# Design review: a minibinder against KdsC

The target is the bacterial 3-deoxy-D-manno-octulosonate 8-phosphate phosphatase KdsC: MTHPHHPPAGRALGDEEFERRARDLRWLLTDVDGVLTDGAMLYGPAGEEMKRFHVRDGLALKLARSTGLRVGLLSARGNRAVEIRARELGLDRLMLGQRDKVGALEALLGEEGISAGQIAYLGDDLPDLGVLGRVGLAFCPADAAAEVCEVAHRVLTTLGGHGAAREAVELILKARGQWRSAVEPFYQRKDPS

The starting design is a 63-residue minibinder: MYYIVRAEEKNGYIAKLGYLENEDGSKTYILTASYKTEDGLLVTPFLKRNASEEDFEELLKEL

Predicted starting complex, target first:
């Protein structure tokens, strides 16, 4: 019993407001450890830091990009595994070693010419609070810190590293009316007409 | 609102100094260094908040 109960989303939105904000998004930005991974630290025999990513998150991030959303990773830790993953998924931005996550957000906003309201952010722990409090849609996985849930617009039902980013992307794309069209090619690849 | 004041490219990196204008009229300067991979990913391995022109020049020397 690791999570007996945590609070619901502290800034929960009604469906209409959630949909409105989802339609305004231009970027999906996500933390890595504890969101795309379960937060485990894994080391190889040479001391290299390893990451365990979930394949469903990977497909979801690619689907988000297929709809025109830009996708970036924000990591307090720099390592090769994160860069490899970002490159194989064809992501747009990777910000590494960023202890100052609000500073990283502000730089992105300025460089892209967008507002914080056009960002969806996934975070799980205390270093994410500043970003979560500023963005248009703030998500956290089910096992996020209680303080993170208190500032989130949505607390996901999925744990970090077990498809949480996939759940968030589905919610966003469904709210934008884009989920069915994004997945349609998978139904049609073998379909005779 | 965020404004880019200065940008220079050196050794494959793009260094940018910009600022965010706060509600009280003050400015918060942010310095980044980024590079783009062959497949189009923009990687930002360095960021400093409350950076100065001197920090920008120092970064350029290190790139």
């Amino acid at each position: 019993m690791t999570h007996p109960h945590h609070p619901p989303a502290g800034r929960a939105l009604g469906d209409e407001e959630f949909e409105r904000r989802a339609r305004d998004l231009r970027w999906l930005l996500t933390d890595v450890d504890g969101v795309l991974t379960d937060g485990a630290m894994l080391y190889g025999p040479a001391g290299e830091e390893m990451k365990r990513f979930h394949v469903r998150d990977g497909l979801a991030l690619k689907l988000a990009r297929s709809t025109g959303l830009r996708v970036g990773l924000l990591s307090a830790r720099g390592n090769r595994a994160v860069e490899i993953r970002a490159r194989e998924l064809g992501l747009d931005r990777l910000m590494l070693g960023q202890r100052d996550k609000v500073g990283a957000l502000e730089a992105l906003l300025g460089e892209e010419g967008i507002s914080a309201g056009q960002i969806a952010y996934l975070g799980d722990d205390l270093p994410d609070l500043g970003v979560l409090g500023r963005v248009g849609l703030a998500f956290c996985p089910a096992d996020a810190a209680a303080e993170v849930c208190e500032v989130a617009h949505r607390v996901l039902t999925t744990l970090g590293g077990h498809g949480a980013a996939r759940e968030a992307v589905e919610l966003i794309l469904k709210a934008r009316g884009q989920w069915r069209s994004a997945v349609e090619p998978f139904y049609q690849r073998k379909d005779p007409s | 609102m965020y404004y880019i004041v200065r940008a220079e490219e050196k050794n494959g990196y793009i260094a940018k100094l910009g600022y965010l204008e706060n509600e009280d009229g003050s400015k918060t300067y942010i310095l980044t260094a980024s590079y783009k991979t062959e497949d189009g990913l923009l990687v930002t391995p360095f960021l400093k908040r409350n950076a100065s022109e001197e920090d920008f020049e120092e970064l350029l020397k290190e790139l």

The site centers on a target strand running from Arg93 to Leu96. The binder lays its fourth strand alongside it, with Leu42 and Thr44 making backbone hydrogen bonds to the target's Asp92, Leu94 and Leu96. On one side lies a target helix carrying Glu83, Ala86 and Arg87. On the other, a loop through Gln98 and Asp100 leads into a helix that presents Gly103 to Glu111.

All structures and binding effects here are computed from predicted complexes, and none is measured. Every substitution is in the binder, and each variant is compared with the parent sequence, meaning the best design up to that point.

## The paired strands and their neighboring loops

Leu41→Lys changes a fourth-strand residue that nestles among the target's Ala86, Leu91, Asp92, Arg93 and Leu94. Taken on its own, the substitution appears to disfavor binding strongly in the prediction. The variant cannot be placed reliably on the target, so its contacts are unknown. A likely reason is that lysine brings a positive charge into a largely nonpolar niche with arginines nearby. The parent sequence stays.

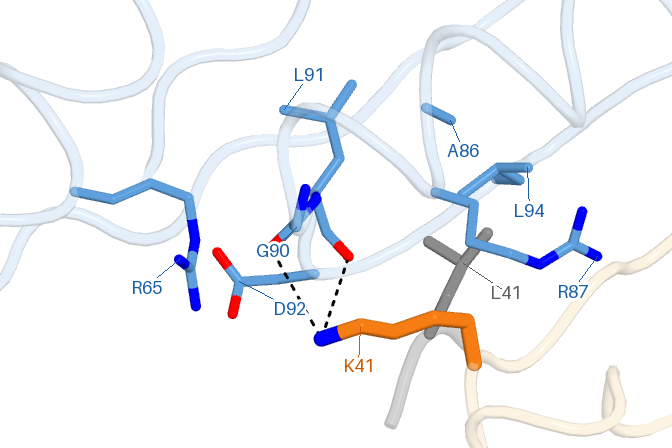
Leu41→Lys is shown near the target's Ala86, Arg87, Leu91 and Leu94, with the old side chain in gray, the new one in orange and target residues in blue. Dashes in these pictures mark polar contacts in a single prediction; the text follows the consensus of the predictions, so the two can differ.

Asp39→Tyr alters a loop residue that rests against the target's Arg87 and forms a salt bridge with it. Think of this substitution as a predicted downgrade to binding. Tyr39 finds no lasting contact with the target. The neutral ring probably gives up a useful charge pair and supplies nothing in return, and Asp39 is kept.

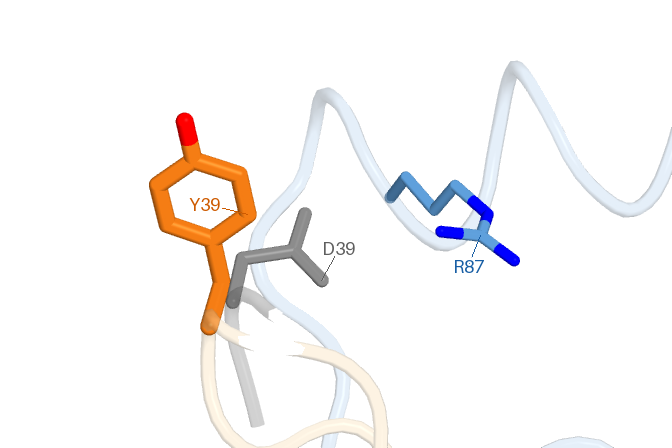
Asp39→Tyr is shown with the target's Arg87.

Arg49→Ser shortens a fifth-strand side chain that lies against the target's Asp100 and Val102 and forms salt bridges with Asp100 and Glu106. Basically, it pushes predicted binding neither up nor down. Ser49 makes a hydrogen bond to Asp100, which seems to be enough. Salt bridges from a long, flexible arginine may be worth little once the cost of ordering it and displacing water is paid. The parent sequence keeps Arg49.

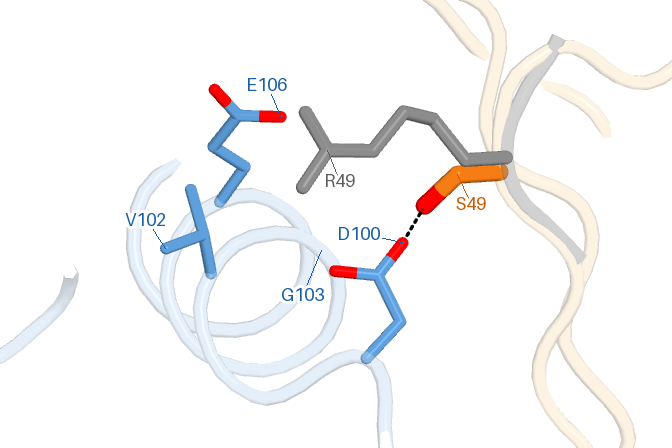
Arg49→Ser is shown with the target's Asp100, Val102, Gly103 and Glu106.

Tyr35→Trp, Leu42→Ile and Phe46→Trp come together in one variant. Tyr35 only grazes the target's Glu83, and Phe46 does the same at Gln98, while Leu42 pairs with the target backbone and leans on Arg93. The model suggests that the combination leaves affinity lower than before. Trp35 now packs against Glu83, Ile42 keeps the leucine's contacts, and Trp46 merely brushes Leu96 and Gln98.

Elsewhere, the binder's Leu41 reaches the target's Arg87, but Asp39 stops packing against that arginine and Thr44 loses its hydrogen bond to Arg93. The added bulk may disturb the fit along the strand, though no one substitution can be blamed. None is carried forward.

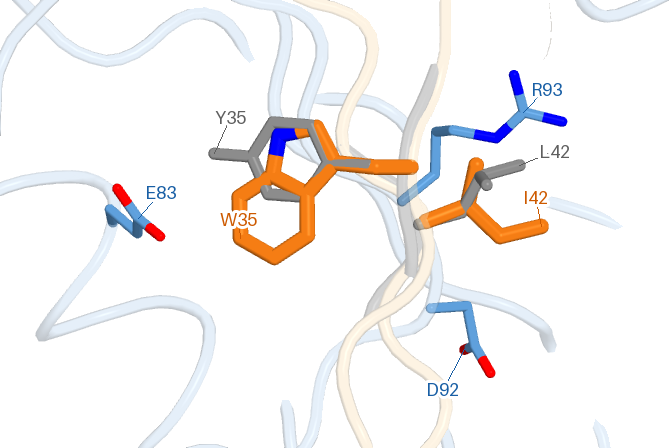
Leu42→Ile and Tyr35→Trp are shown with the target's Glu83, Asp92 and Arg93.

## The helices on either side

Leu20→Phe enlarges a second-strand residue that sits against the target's Glu106. This substitution in the binder is predicted to strengthen binding. Phe20 still rests on Glu106, and the binder's Leu47 gains contact with the target's Gln98. Meanwhile, the binder's Ile30 loses contact with Glu106 and Arg49 loses its salt bridge there. The flat ring may cover the glutamate's nonpolar stem better, although the contacts alone do not clearly account for the gain. Phe20 enters the parent sequence.

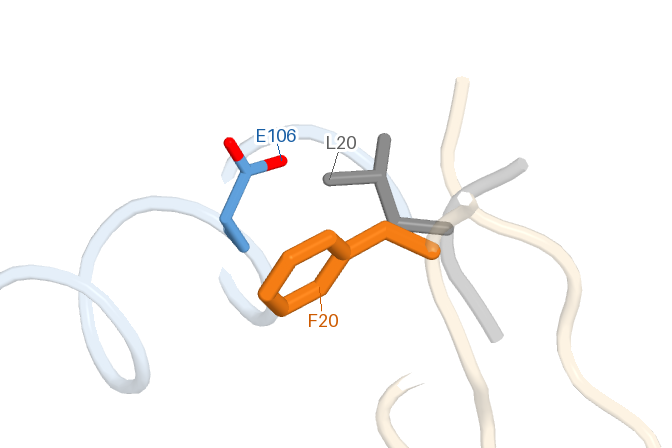
Leu20→Phe is shown with the target's Glu106.

Leu41→Phe puts a ring in the niche where leucine meets the target's Ala86 and Leu91 through Leu94. Under this substitution, predicted affinity goes down sharply, and no trustworthy bound arrangement emerges. Since phenylalanine is nonpolar, the niche seems to select for shape as well as chemistry, and a wide, rigid ring may not fit beside the paired strands. Leu41 stays.

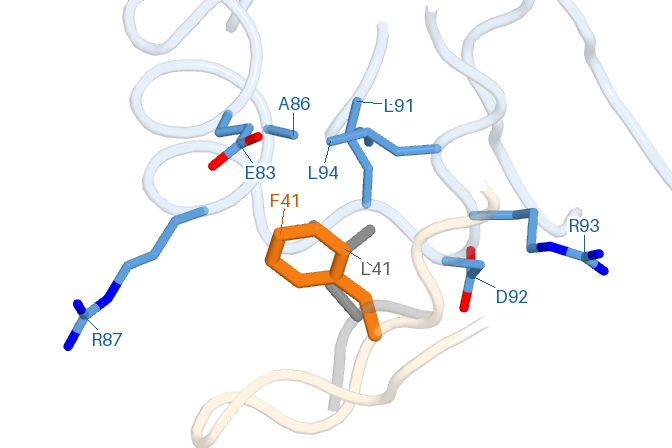
Leu41→Phe is shown with the target's Glu83, Ala86, Arg87, Leu91 and Leu94.

Glu8→Lys, Ile30→Tyr and Arg49→Ser form the next variant. In the parent sequence, Glu8 on the first strand makes no regular contact with the target, Ile30 on the third rests on the target's Gly103, and Arg49 packs and pairs with Asp100. Taken together, the substitutions appear to favor binding in the model. Lys8 likewise has no steady partner, Tyr30 spans Gly103 and Glu106, and Ser49 hydrogen-bonds to Asp100.

The binder's Phe20 also extends to the target's Leu109 and Gly110, while its Tyr2 leaves Glu106 and Ala107 and its Ile4 leaves Glu111. Glycine exposes a flat patch of helix that can suit an aromatic ring, so Tyr30 is a plausible contributor, but this variant cannot separate the effects. All three substitutions join the parent sequence.

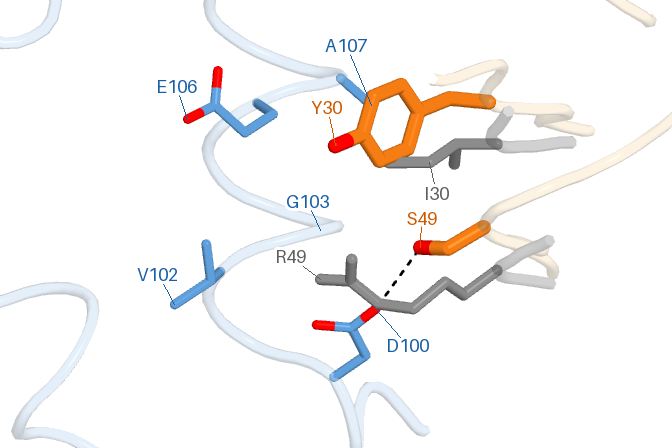
Ile30→Tyr and Arg49→Ser are shown with the target's Asp100, Gly103, Glu106 and Ala107.

## The arginines and the helix around Gly110

Leu42→Glu adds a charge at a residue that hydrogen-bonds through its backbone to the target's Asp92 and Leu94 and lies against Arg93. Think of it as a neutral substitution for predicted binding. Glu42 preserves those contacts and adds a salt bridge with Arg93, but it also sits close to the target's Glu111 and Glu112. Attraction and repulsion may cancel, leaving the backbone to do the same work as before. Leu42 is retained.

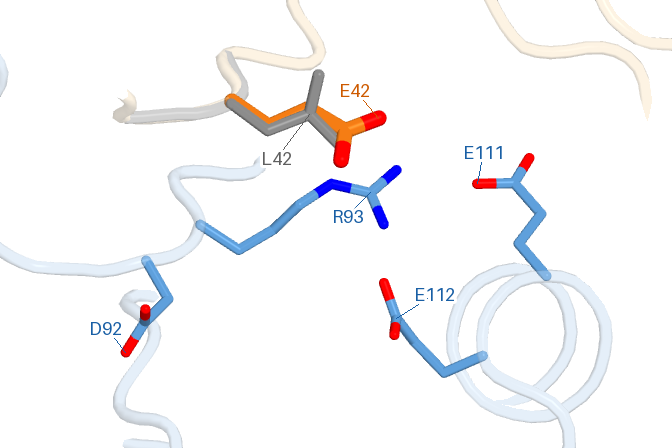
Leu42→Glu is shown with the target's Asp92, Arg93, Glu111 and Glu112.

Asp39→Trp replaces the carboxylate paired with the target's Arg87 by a large aromatic side chain. Basically, it pushes predicted binding steeply downward. Trp39 does lie against Ala86 and Arg87, but the salt bridge is gone. The binder's Thr37 also loses contact with Arg87, and its Tyr35 loses a hydrogen bond that it makes to the target's Glu83 in the parent sequence. Nonpolar contact seems a poor exchange for these interactions, and Asp39 stays.

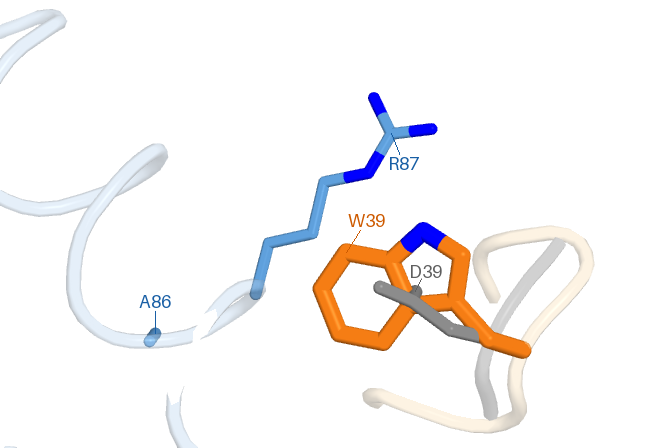
Asp39→Trp is shown with the target's Ala86 and Arg87.

Tyr2→Lys, Tyr30→Val and Thr32→Ser all face one target helix. Tyr2 rests on its Gly110, Tyr30 covers Gly103 and Glu106, and Thr32 hydrogen-bonds to Glu111. The model suggests that these substitutions leave affinity far lower than before. Lys2 still reaches Gly110, but Val30 only skims Ala107, Ser32 hardly meets Glu111, and the binder's Phe20 loses the target's Leu109. Thinning this face in several places probably loosens its hold on the helix, though the share of each substitution is unknown. The parent sequence is unchanged.

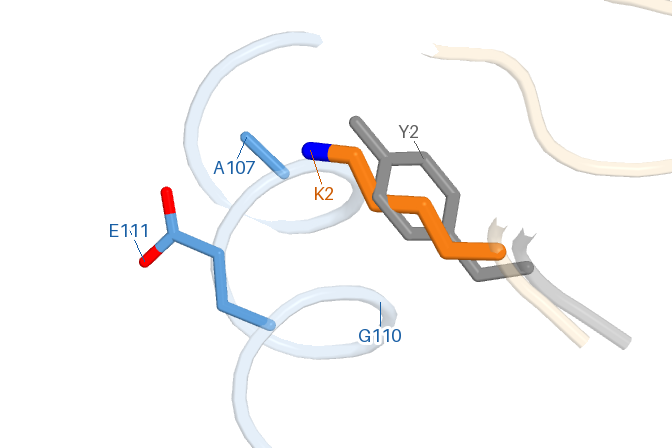
Tyr2→Lys is shown with the target's Ala107, Gly110 and Glu111.

Asp39→Met offers a flexible, uncharged chain in place of the aspartate that pairs with the target's Arg87. This substitution in the binder is expected to weaken binding greatly. Met39 keeps no stable contact with the target, and a new contact between the binder's Leu41 and Arg87 does not make up for it. Tyrosine, tryptophan and methionine differ in shape, yet all lack the negative charge, which points to the salt bridge as the important feature. Asp39 is kept.

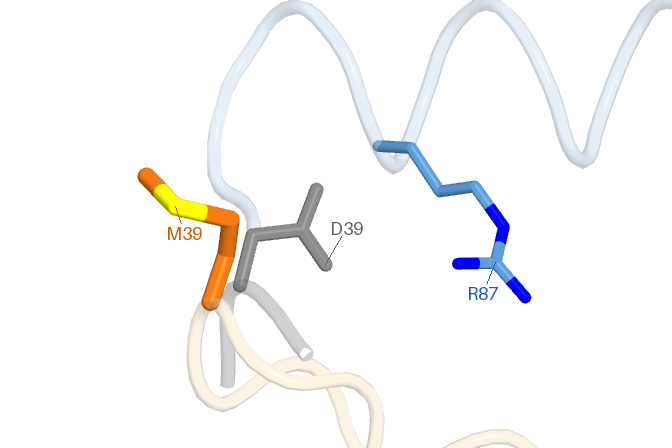
Asp39→Met is shown with the target's Arg87.

Tyr30→Val, now alone, removes the ring lying across the target's Gly103 and Glu106. Under this substitution, predicted affinity goes down. Val30 makes only glancing contact with Gly103. The binder's Phe20 loses Leu109 and Gly110, and its Thr32 loses the hydrogen bond to Glu111. In exchange, Tyr2 gains the target's Glu106 and Ala107, and Lys16 forms a salt bridge with Glu111.

Tyr30 thus seems both to cover the helix and to help its neighbors settle against it, and it stays. The drop is smaller than when Tyr2→Lys and Thr32→Ser are also present, suggesting that one or both of those add a cost.

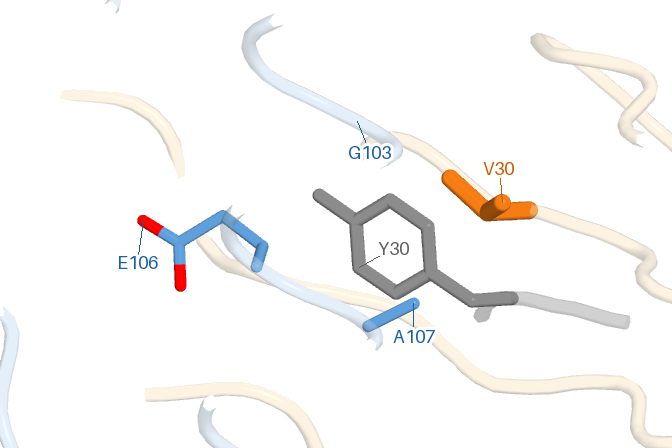
Tyr30→Val is shown with the target's Gly103, Glu106 and Ala107.

## Across the binder's sheet

Ala7→Ile enlarges a first-strand residue that has no consistent contact with the target. Taken on its own, the substitution appears to favor binding in the prediction. Ile7 has no such contact either, so the interface does not explain the result. Isoleucine generally suits strands better than alanine and might steady the binder's sheet, but that is conjecture. Ile7 enters the parent sequence.

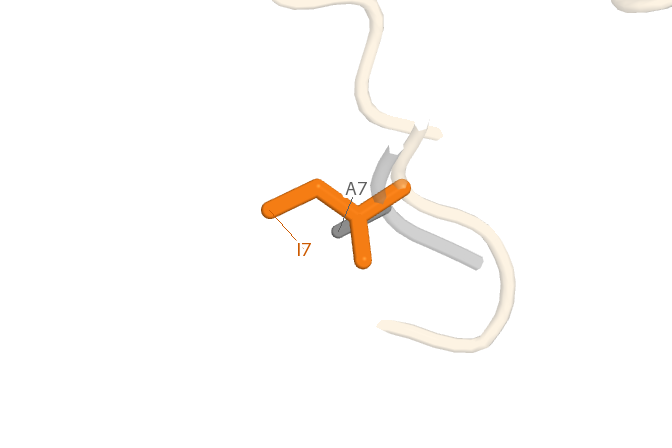
Ala7→Ile is shown with no target residue close enough to be drawn.

Phe20→Tyr, Leu41→Phe and Ser49→Ala reach across the site. Phe20 lies on the target's Glu106, Leu109 and Gly110, Leu41 fills the niche by Ala86 and Leu94, and Ser49 hydrogen-bonds to Asp100. Think of the set as a major downgrade to predicted binding. The model finds no dependable placement for the binder. Leu41→Phe alone has the same effect in an earlier parent sequence and could be sufficient here, so little can be learned about Tyr20 or Ala49. None is adopted.

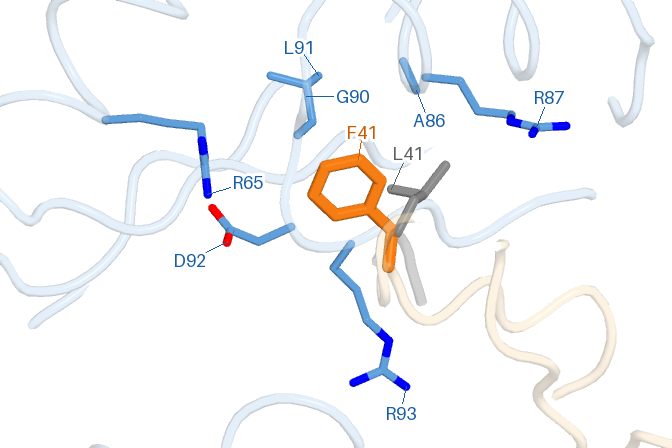
Leu41→Phe is shown near the target's Ala86, Arg87, Leu91 and Arg93, with the variant laid onto the earlier design's pose.

Leu47→Phe changes a fifth-strand residue that sits on the target's Gly103 and Ala104. Basically, it pushes predicted binding downward. Phe47 keeps those partners and adds Asp100 and Ala107, so the contacts give no obvious reason for the decline. The ring may crowd a space that leucine already fills, and touching more of the target need not mean fitting it better. Leu47 stays.

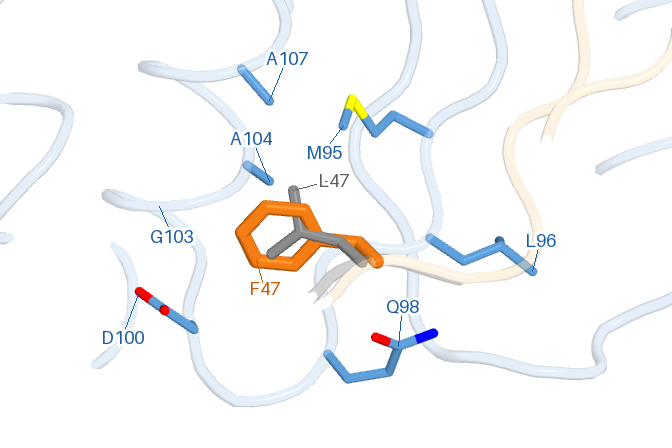
Leu47→Phe is shown with the target's Asp100, Gly103, Ala104 and Ala107.

Leu41→Met puts an unbranched side chain where leucine contacts the target's Ala86 and Leu91 through Leu94. The model suggests that this leaves affinity about where it was. Met41 keeps most of those partners, trading Asp92 for Arg87, while the binder's Tyr35 loses its hydrogen bond to Glu83 and Asp39 no longer packs against Arg87. Methionine is uncharged, pliable and close to leucine in size, which probably explains why it is tolerated where lysine and phenylalanine are not. The parent sequence keeps Leu41.

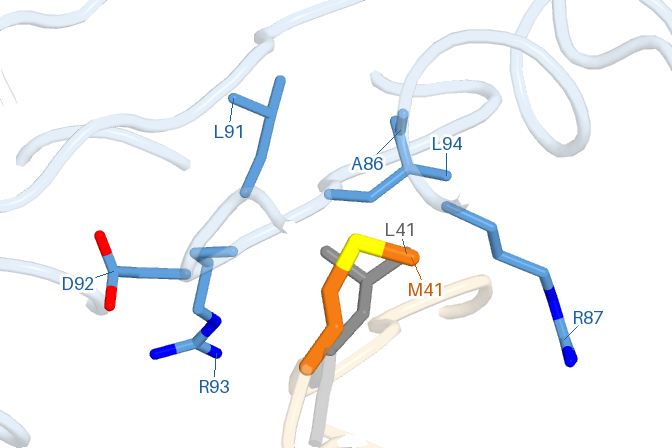
Leu41→Met is shown with the target's Ala86, Arg87, Leu91, Arg93 and Leu94.

Tyr2→Trp enlarges the ring that rests on the target's Gly110. This substitution in the binder is predicted to weaken binding substantially. Trp2 spreads over Ala107, Gly110 and Glu111, while the binder's Phe20 loses the target's Leu109. The larger ring may disturb the packing beside it, though these small changes hardly explain so large a decline. Tyr2 is retained.

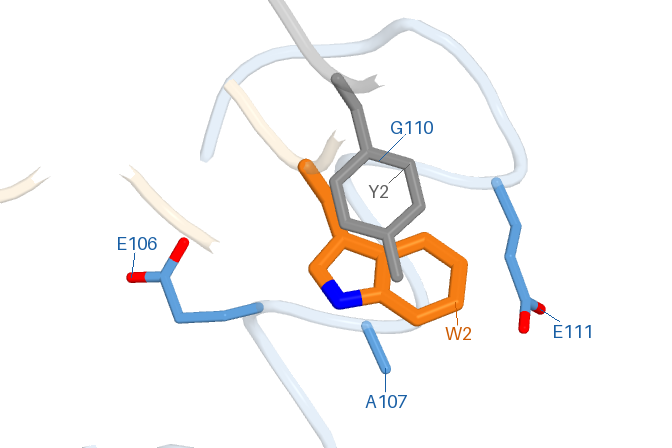
Tyr2→Trp is shown with the target's Glu106, Ala107, Gly110 and Glu111.

Thr37→Gln, Asp39→Tyr and Thr44→Phe are made together. Thr37 and Asp39 both engage the target's Arg87, while Thr44 hydrogen-bonds to Arg93, lies against Met95 and pairs with the backbone of Leu94 and Leu96. Under these substitutions, predicted affinity goes down sharply, and the model yields no convincing complex. Asp39→Tyr is already unfavorable alone, and a phenylalanine at 44 cannot make a side-chain hydrogen bond and may crowd the paired strands. Their separate effects, and that of Gln37, remain unresolved. The parent sequence stays.

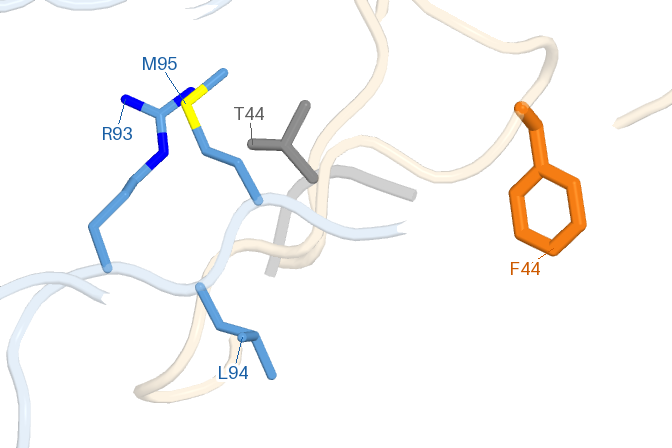
Thr44→Phe is shown with the target's Arg93, Leu94 and Met95, with the variant laid onto the earlier design's pose.

## What the target wants from a binder

The best design carries Ala7→Ile, Glu8→Lys, Leu20→Phe, Ile30→Tyr and Arg49→Ser. It is predicted to bind far better than the starting design, and its interface is modelled with confidence.

Its sequence is: MYYIVRIKEKNGYIAKLGYFENEDGSKTYYLTASYKTEDGLLVTPFLKSNASEEDFEELLKEL

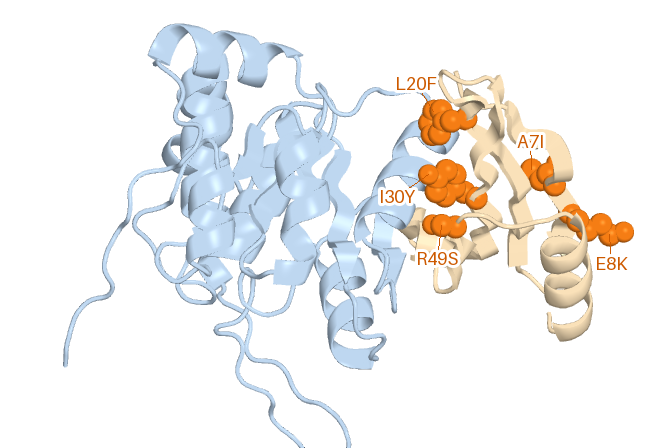
The whole final complex is shown with the target in pale blue, the binder in pale orange and the side chains that differ from the start as orange spheres.

The predictions favor a binder that pairs its Leu42 to Thr44 segment with the target's strand and holds the helices on both sides. Position 41 wants a medium-sized nonpolar side chain, either leucine or methionine, and position 39 wants aspartate opposite the target's Arg87. The binder's Val43 rests on the target's Leu94 and Leu96, and its Tyr35, Thr37 and Thr44 engage Glu83, Arg87 and Arg93 respectively, though none of these is tested alone.

Along the target helix from Gly103 to Glu111, the favored binder residues are Phe20, Tyr30, Tyr2 and Leu47, with Thr32 supplying a hydrogen bond. There is more freedom at position 42, which accepts leucine or glutamate, and at 49, which accepts arginine or serine. Ile7 is favored for reasons the contacts do not reveal, and Lys8 has no demonstrated role of its own.

The predictions argue against lysine or phenylalanine at 41, trading the charge at 39 for bulk, shrinking Tyr30 to valine, and enlarging Tyr2 to tryptophan or Leu47 to phenylalanine.